Interviewer: The target is a DUF3572 domain-containing protein from Minwuia sp., with this sequence: MRDERPTIMALNAVQHIAADEHLLSAFVQQAGVTPAEVRDRIMEPEFQAGVMDFIMGDEQLALDFCAAFGHPPESLKAVRRALPGAGTEYY

The starting binder is an antibody Fv: VH: EVQLVESGGGVVQPGGSLRLSCAVSGFSVSSYGSHWVRQAPGKGLDWVSLITGKGGNTYYADSVKGRFTISRDSSKNSLYLQMNSLRTEDTALYYCAKSLSVEQLGILNYFDIWGQGTMVTVSS VL: DIQMTQSPSSLSASVGDRVTITCRASQSVSYELNWYQQKPGKAPKLLIYVARLLQSGVPSRFSGSGSGTDFTLTISSLQPEDFATYYCQQSRDLPLTFGPGTKVDIK

Computed backbone of the complex, before any changes:
Amino acid sequence: MRDERPTIMALNAVQHIAADEHLLSAFVQQAGVTPAEVRDRIMEPEFQAGVMDFIMGDEQLALDFCAAFGHPPESLKAVRRALPGAGTEYY
Amino acid sequence: EVQLVESGGGVVQPGGSLRLSCAVSGFSVSSYGSHWVRQAPGKGLDWVSLITGKGGNTYYADSVKGRFTISRDSSKNSLYLQMNSLRTEDTALYYCAKSLSVEQLGILNYFDIWGQGTMVTVSS
Amino acid sequence: DIQMTQSPSSLSASVGDRVTITCRASQSVSYELNWYQQKPGKAPKLLIYVARLLQSGVPSRFSGSGSGTDFTLTISSLQPEDFATYYCQQSRDLPLTFGPGTKVDIK
């Protein structure tokens, strides 16, 4: 069975980001994408990694997201580890 | 416990009005997309209306535009559907349903929580 | 509006059978396709969202696949509790639209 935790968490993270107009603007600016591109690319693991990096790059944002969706904060690292580009840079 | 409970259904003549209510518990009605979906007896599912969580923007199926109004009351944690100028083809079981919809993205308009439905019968 | 069709409209099957239901959209919905199960007298229940993600509490014998316009719901080994009507629903554009349903009956 495929582990869909990273995809589910990334979808929840995009919902959290998109519910705040300022967060959405910050994310699309940082990622260099349009909102339409978020919608079309969210199922891609590399894009999911970028979403999780945005969430994890701000401690309060990460805590707020985890509280809003009932994710244990420690699960963020496990999910990021399962996504592309984690191994050599993740400590 | 997360729950949606509809009420206000009944029998009404064509041209009449009804107001459906949906009592929401276990989450805030203002935090998520709220929908009305209907099902005529022996038929499939027919989306009726949406009110978005943030912003409270409203959307309607063409068949009900101008006749139905979706609204919510955050203080009562309730969703409503005011139905005016009812027609026989509006006869259906009306469900309220929750989605995670955000207006800009649209990707999360799947219905994870449904109520039990309230029956509306429009007949002469 | 995006029109949804389903095939077959009904089927009869035995416990243990592999069941495949298809859904077709009139234009691309990317991965924004969801599946529901409805038993008589009950509200619909979400099974699969975003074409392939299994809703919590749904048995692993259910799976979804496809993208764009063509989608499939598969039940790998039909169980007695799976006799129901199945609906697909696109969430790409408003108005949200459902397929006409596929009724799965006991043979």
């Amino acid at each position: 069975m495929r582990d869909e935790r990273p995809t589910i968490m990334a979808l929840n993270a995009v919902q959290h980001i998109a519910a705040d107009e300022h967060l959405l603007s910050a994310f699309v600016q940082q990622a260099g994408v349009t909102p339409a591109e978020v919608r079309d690319r969210i199922m891609e693991p590399e894009f999911q990694a970028g979403v999780m990096d945005f969430i994890m790059g701000d401690e309060q944002l990460a805590l707020d997201f985890c509280a809003a969706f009932g994710h244990p904060p420690e699960s963020l690292k496990a999910v990021r580890r399962a996504l592309p580009g984690a191994g050599t840079e993740y400590y | 416990e997360v729950q949606l409970v509809e009420s206000g259904g009944g029998v009404v003549q064509p041209g009449g009005s009804l107001r459906l209510s949906c009592a929401v518990s276990g989450f805030s009605v203002s935090s998520y997309g709220s929908h009305w979906v209907r099902q005529a007896p022996g038929k499939g599912l027919d989306w009726v209306s949406l009110i978005t969580g943030k912003g409270g923007n409203t959307y309607y199926a063409d068949s009900v535009k101008g006749r139905f109004t979706i609204s919510r009351d955050s203080s009562k944690n309730s969703l409503y559907l005011q139905m005016n100028s009812l027609r026989t083809e509006d006869t259906a079981l009306y469900y309220c349903a929750k989605s995670l919809s955000v207006e800009q993205l649209g990707i999360l308009n799947y219905f994870d929580i449904w109520g039990q439905g309230t029956m509306v019968t429009v007949s002469s | 509006d995006i029109q949804m069709t389903q095939s077959p409209s009904s089927l009869s099957a035995s416990v243990g059978d592999r069941v495949t239901i298809t859904c077709r959209a009139s234009q691309s919905v990317s991965y924004e396709l969801n599946w529901y199960q409805q038993k008589p007298g009950k509200a619909p229940k979400l099974l699969i969202y975003v074409a392939r993600l299994l809703q919590s509490g749904v048995p692993s014998r259910f799976s979804g696949s496809g993208s764009g316009t063509d989608f499939t719901l598969t039940i790998s080994s039909l169980q007695p509790e799976d006799f129901a009507t199945y609906y697909c629903q696109q969430s790409r554009d408003l108005p949200l639209t459902f397929g006409p349903g596929t009724k799965v009956d006991i043979k």

Where do they meet?

Designer: On a mostly helical surface. All structures and effects on binding here are a prediction model's best guesses, not measurements. Numbering runs sequentially along each chain. Binder residues carry HC or LC, for heavy or light chain, and unlabelled residues are the target's.

HC CDR3 lies against Gln15, Ala18, Leu24, Pro35 and Arg39. The LC loops cover Arg2, Glu4, Thr7, Ile8 and Met43, and form salt bridges with Glu4, Arg39 and Asp40. Each round is compared with the template, the best design so far.

Interviewer: Can LC Glu32Asp be regarded as beneficial for engaging the target?

Designer: No, it is predicted to be inconsequential. The CDR1 glutamate forms a salt bridge with Arg39, which the shorter aspartate loses. LC Asp93 pairs with Arg39 instead, perhaps compensating. The template stays.

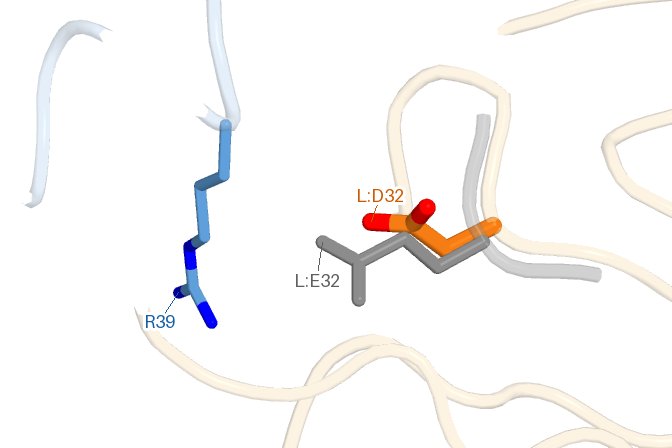
LC Glu32Asp beside Arg39, with the old side chain gray, the new one orange and target residues blue. In every panel, a dashed line is a polar contact in that particular model; the text follows the consensus of the predictions, so the two can differ.

Interviewer: Assume HC Leu100Ile and HC Gln104Ala are introduced. Is binding predicted to drop?

Designer: No, it's predicted to rise, and both enter the template. In CDR3, HC Ile100 rests against Gln15, which leucine only grazes. Alanine gives up glutamine's packing on Leu24, while HC Leu105 gains that contact. The smaller neighbour may make room, though neither change is isolated.

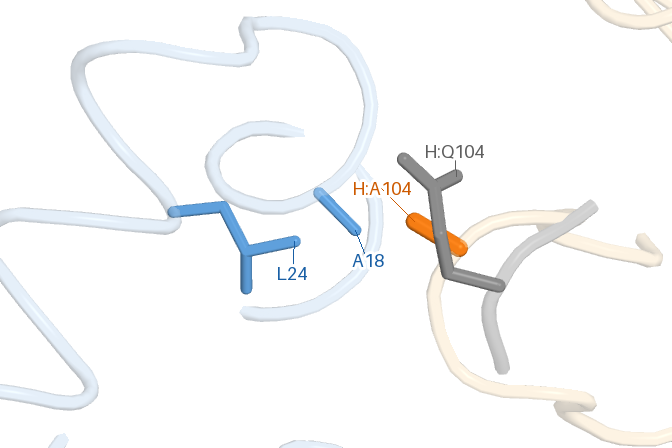
HC Gln104Ala with Ala18 and Leu24.

Interviewer: In the model, do HC Val102Leu, HC Leu105Met and LC Arg52Tyr tighten or loosen the complex?

Designer: They loosen the modelled complex greatly. HC position 102 moves from Gln15 and Ala18 to Ala19. Methionine keeps Ala18 and Val38 and adds Val14, but loses Leu24 and Pro35. In LC CDR2, tyrosine hydrogen-bonds to Arg2 and meets Met43, at the cost of the Glu4 salt bridge. Any of these could contribute, and none is kept.

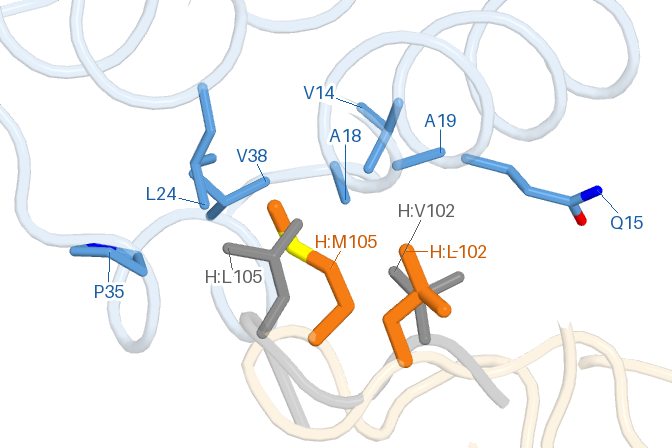
HC Leu105Met and HC Val102Leu with Val14, Gln15, Ala18, Ala19, Leu24, Pro35 and Val38.

Interviewer: Can LC Tyr31Asn be regarded as beneficial?

Designer: No, it is predicted to be detrimental, so tyrosine stays. This CDR1 ring lies on Ile42 and Met43, and the residue hydrogen-bonds to the Arg39 backbone. Asparagine retains only Met43, and HC Leu105 slips off Leu24 and Pro35. The large ring probably helps seat both chains.

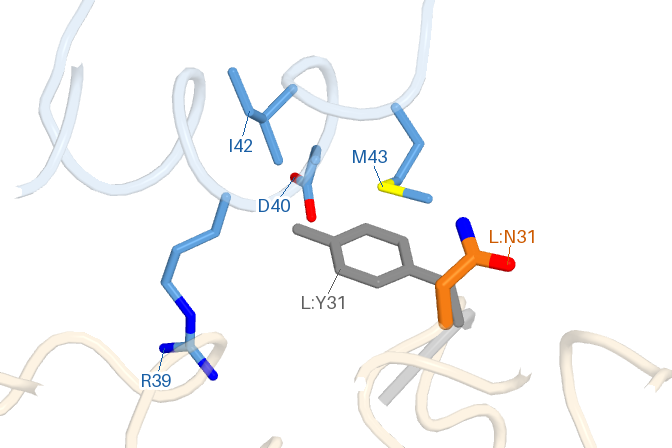
LC Tyr31Asn with Arg39, Asp40, Ile42 and Met43.

Interviewer: Assume HC Leu105Gly, HC Gly106Ser and LC Tyr31Ser are introduced. Is a drop predicted?

Designer: Yes, binding is predicted to drop, and the template stands. Glycine has no side chain to cover Ala18, Leu24, Pro35 and Val38. HC position 106 loses its backbone hydrogen bond to Arg39, and LC Ser31 merely brushes Met43. Less buried hydrophobic surface is a plausible cause.

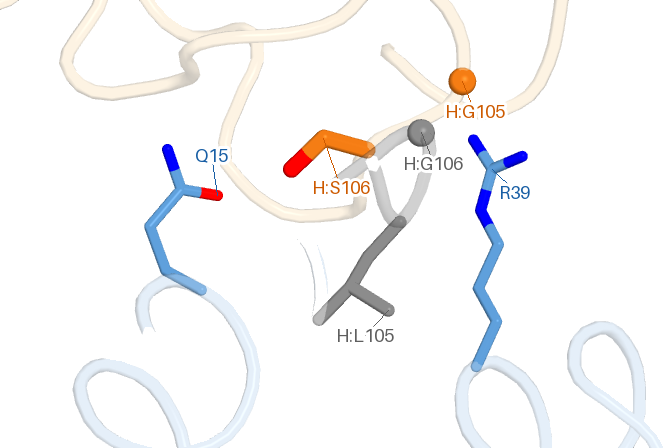
HC Leu105Gly and HC Gly106Ser with Gln15 and Arg39, the old binder overlaid on the new pose.

Interviewer: Do HC Ile100Val and LC Arg92Gly tighten or loosen the modelled complex?

Designer: They loosen it sharply in the prediction and are set aside. Valine hardly reaches Gln15. In LC CDR3, glycine keeps the backbone hydrogen bond to Arg39 but loses arginine's salt bridge with Asp40. HC Gly106 and LC Ser91 also lose their bonds to Arg39, suggesting a wider disturbance.

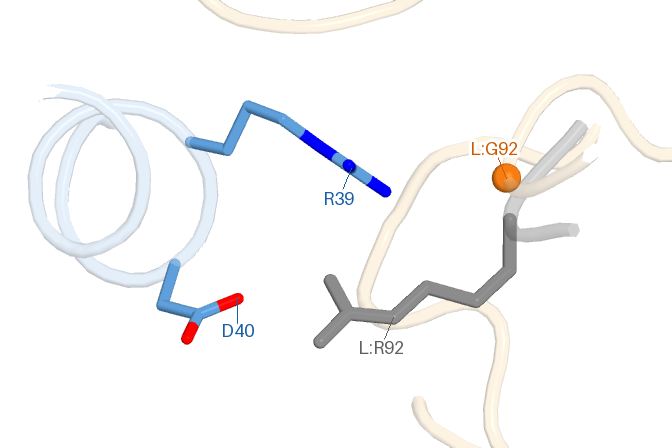
LC Arg92Gly with Arg39 and Asp40.

Interviewer: Would HC Ile107Met benefit engagement?

Designer: Yes, it is predicted to be beneficial, and it joins the template. Isoleucine only skims Val14 and Arg39, whereas methionine packs against Arg39. An unbranched, flexible chain probably fits better along the arginine, even though HC Val102 loses Ala18.

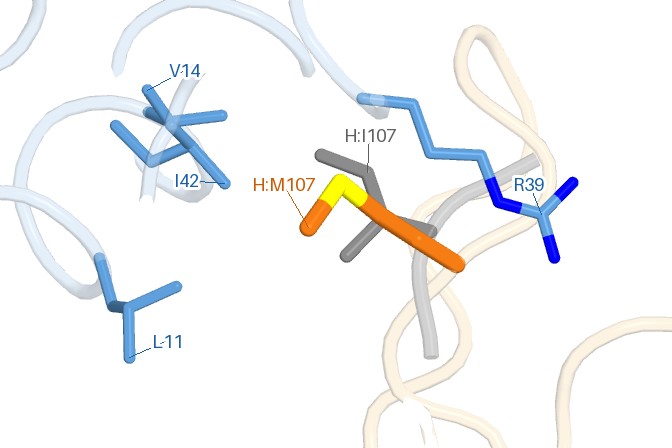
HC Ile107Met with Leu11, Val14, Arg39 and Ile42.

Interviewer: Suppose LC Glu32Asn is introduced. Is binding predicted to drop?

Designer: Yes, predicted to drop steeply, so glutamate remains. Neutral asparagine cannot form the Arg39 salt bridge. LC Tyr31 also loses its hydrogen bond, and HC Leu105 leaves Leu24. Since similarly sized aspartate is tolerated earlier, negative charge near Arg39 seems more important than length.

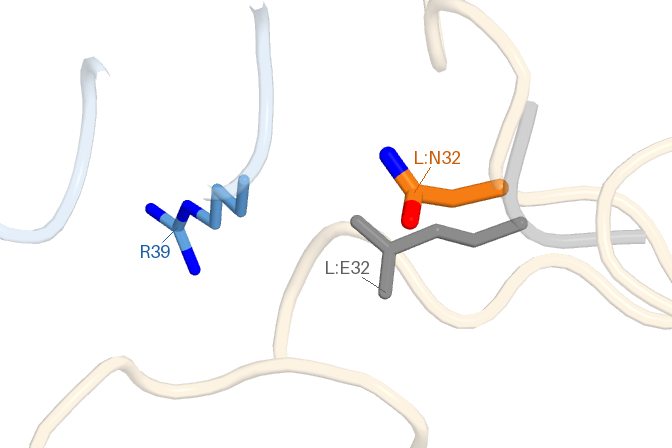
LC Glu32Asn with Arg39.

Interviewer: What about HC Gly55Ser with LC Asp93Ser: tighter or looser?

Designer: Neither; the modelled complex is about as tight as before, and the template stays. These positions, in HC CDR2 and LC CDR3, make no lasting target contact before or after.

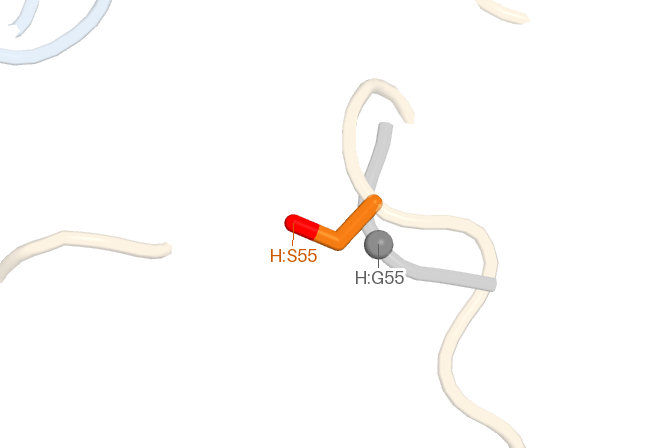
HC Gly55Ser, with no target residue close enough to draw.

Interviewer: Can HC Val29Ile with LC Asp93Ser be regarded as beneficial?

Designer: No, the pair is predicted to be inconsequential and is not kept. Neither valine nor isoleucine at this CDR1 position engages the target. LC Asp93 again looks dispensable, presumably because LC Glu32 already pairs with Arg39.

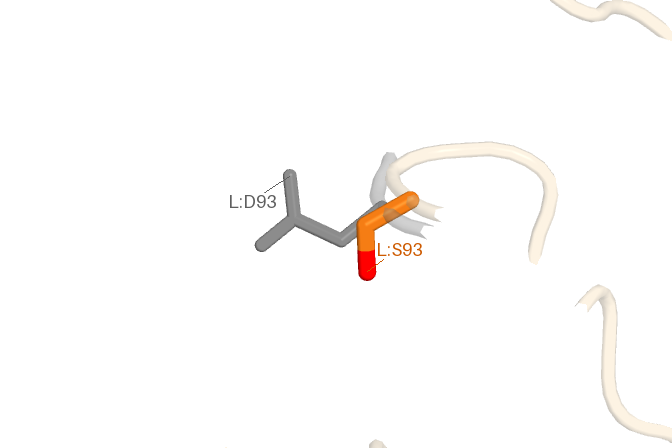
LC Asp93Ser, with no target residue within drawing range.

Interviewer: Assume HC Ser28Pro is introduced. Is a drop predicted?

Designer: No, binding is predicted to stay level, leaving the template as it is. Proline restricts the backbone, but this CDR1 position has no steady target contact with either residue.

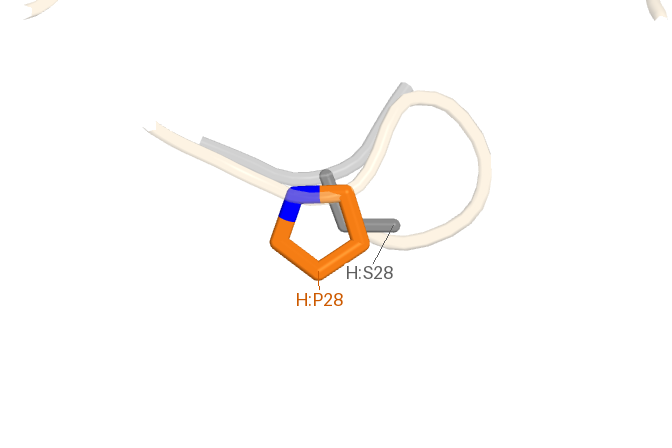
HC Ser28Pro, with no target residue near enough to show.

Interviewer: Do HC Lys54Val, HC Leu105Phe and LC Arg52Leu tighten or loosen things in the model?

Designer: They loosen the modelled complex greatly and are discarded. Phenylalanine keeps all of leucine's partners and adds Val14 and Phe27. However, valine loses the CDR2 lysine's hydrogen bond to the Ala19 backbone, LC Leu52 cannot pair with Glu4, and LC Tyr31 loses its bond to Arg39. These polar losses may outweigh the packing, or the ring may fit poorly.

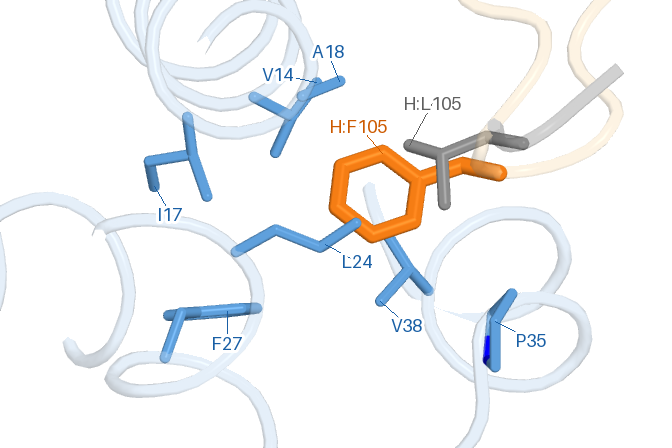
HC Leu105Phe with Val14, Ala18, Leu24, Phe27, Pro35 and Val38.

Interviewer: Are HC Met107Phe and LC Glu32Gln beneficial for engagement?

Designer: No, they are predicted to be highly detrimental, so neither is kept. Phenylalanine extends the packing from Arg39 to Leu11, Val14, Val38 and Ile42. Glutamine trades the salt bridge for a hydrogen bond to the Arg39 backbone, while LC Tyr31 loses its own. LC Asp93 pairs with Arg39, yet the design still suffers. That fits a need for an acid at LC position 32, though the ring may share the blame.

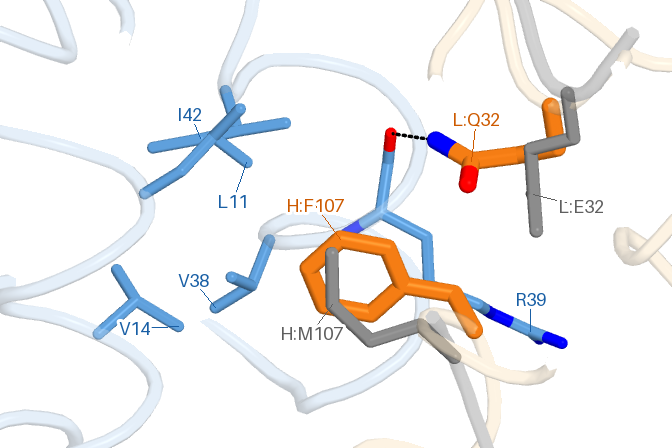
HC Met107Phe and LC Glu32Gln with Leu11, Val14, Val38, Arg39 and Ile42.

Interviewer: Assume HC Ser28Pro, HC Gly33Ser and LC Ser30Leu are introduced. Is binding predicted to drop?

Designer: No, it's predicted to rise, and all three enter the template. In LC CDR1, leucine reaches Asp40, where serine makes no steady contact. The gain comes despite LC Glu32 nearing the like-charged Asp40 and HC Ile100 leaving Gln15. The new packing is a plausible cause, but the HC changes, neither touching the target, could act through loop shape. Proline alone makes little difference.

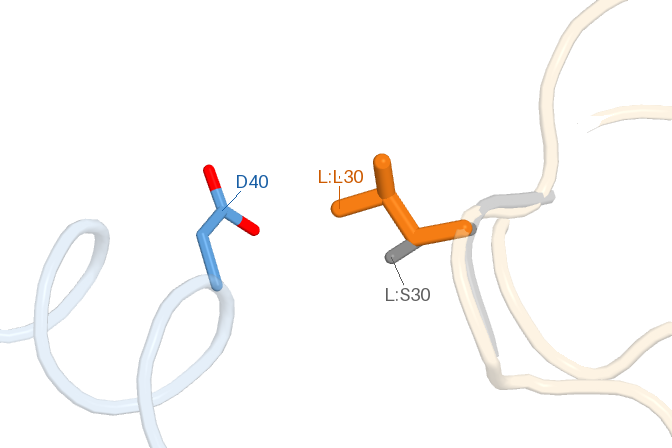
LC Ser30Leu with Asp40.

Interviewer: In the model, does HC Leu105Pro tighten or loosen the complex?

Designer: It loosens the modelled complex greatly, so leucine stays. Proline retains none of the contacts with Ala18, Leu24, Pro35 and Val38. It probably lacks the reach for this hydrophobic patch and may also distort the loop.

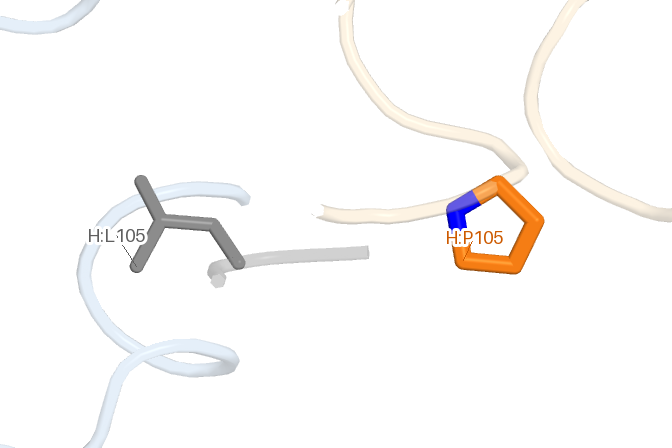
HC Leu105Pro, the old binder overlaid on the new pose, with no target residue close enough to draw.

Interviewer: Can HC Ala104Leu with HC Gly106Asp be regarded as beneficial?

Designer: No, they are predicted to be inconsequential, and the template stands. Leucine exchanges alanine's contact with Ala18 for Glu21 and Leu24. Aspartate preserves the hydrogen bond to Arg39, which uses the binder's backbone, but gains no salt bridge.

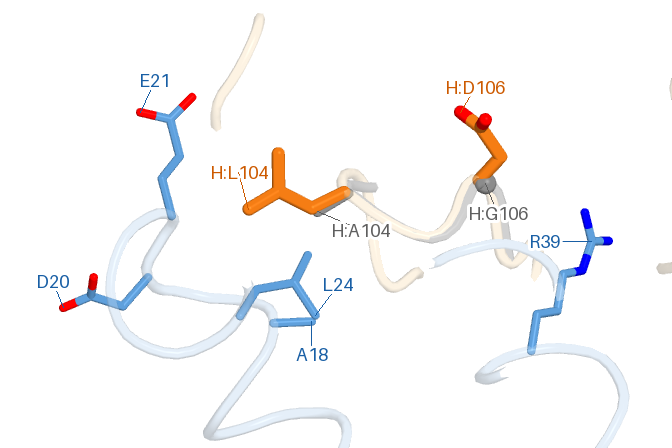
HC Ala104Leu and HC Gly106Asp with Ala18, Glu21, Leu24 and Arg39.

Interviewer: Suppose HC Ala104Val, HC Leu105Tyr and LC Glu32Tyr are introduced. Is a drop predicted?

Designer: Yes, a steep drop is predicted, and none is kept. The pose shifts, and valine loses Ala18. Both tyrosines hydrogen-bond with Arg39, but HC Tyr105 abandons the hydrophobic patch and LC Tyr32 cannot form the salt bridge. Losing both anchors probably unseats the binder.

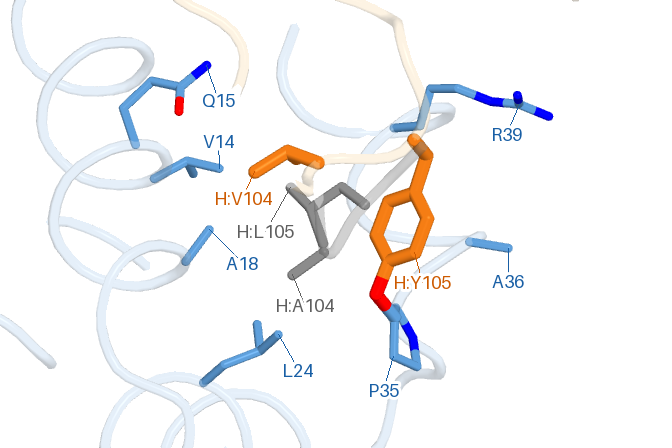
HC Leu105Tyr and HC Ala104Val with Ala18, Leu24, Pro35 and Arg39.

Interviewer: Do LC Glu32Thr, LC Val50Thr and LC Leu53Tyr tighten or loosen the modelled complex?

Designer: They are predicted to loosen it greatly and are not adopted. They remove the charge facing Arg39, make the valine on Met43 more polar, and enlarge the leucine lying on Glu4, Thr7 and Ile8. The model cannot place this variant reliably, so there are no new contacts to explain the result.

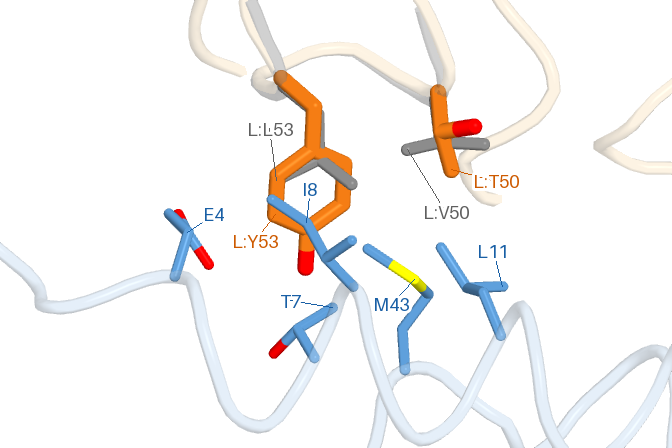
LC Leu53Tyr and LC Val50Thr overlaid on the template's pose, with Glu4, Thr7, Ile8, Leu11 and Met43.

Interviewer: Which design comes out best?

Designer: The one carrying HC Ser28Pro, Gly33Ser, Leu100Ile, Gln104Ala and Ile107Met, plus LC Ser30Leu. It is predicted to bind far better than the start, with a confidently modelled interface: VH: EVQLVESGGGVVQPGGSLRLSCAVSGFPVSSYSSHWVRQAPGKGLDWVSLITGKGGNTYYADSVKGRFTISRDSSKNSLYLQMNSLRTEDTALYYCAKSISVEALGMLNYFDIWGQGTMVTVSS VL: DIQMTQSPSSLSASVGDRVTITCRASQSVLYELNWYQQKPGKAPKLLIYVARLLQSGVPSRFSGSGSGTDFTLTISSLQPEDFATYYCQQSRDLPLTFGPGTKVDIK

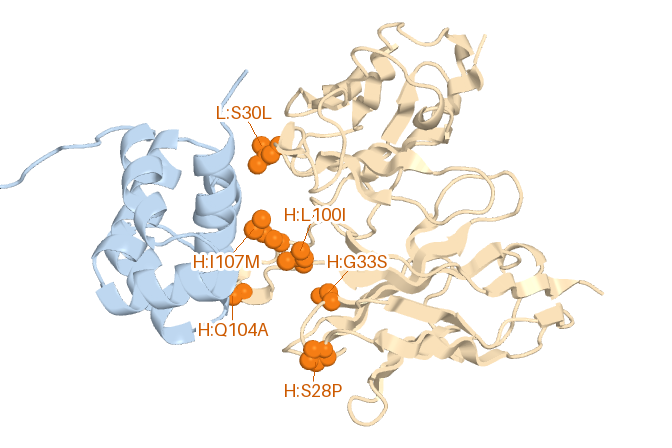
The final complex, target pale blue and binder pale orange, with side chains that differ from the start as orange spheres.

Interviewer: What does this target want from a binder?

Designer: The predictions favor surrounding Arg39, with an acid at LC position 32, methionine at HC position 107, and hydrogen bonds from HC Gly106, LC Tyr31, LC Ser91 and LC Arg92. They also favor leucine at HC position 105 for Ala18, Leu24, Pro35 and Val38, and the LC Tyr31 ring for Ile42 and Met43.

On less direct evidence, from combined changes, they favor LC Arg52 against Glu4, LC Arg92 and LC Leu30 against Asp40, and aliphatic side chains at LC positions 50 and 53.

They argue against neutralizing LC position 32, shrinking LC Tyr31, or putting proline at HC position 105. Extra aromatic packing brings no predicted gain in any design that also gives up a salt bridge.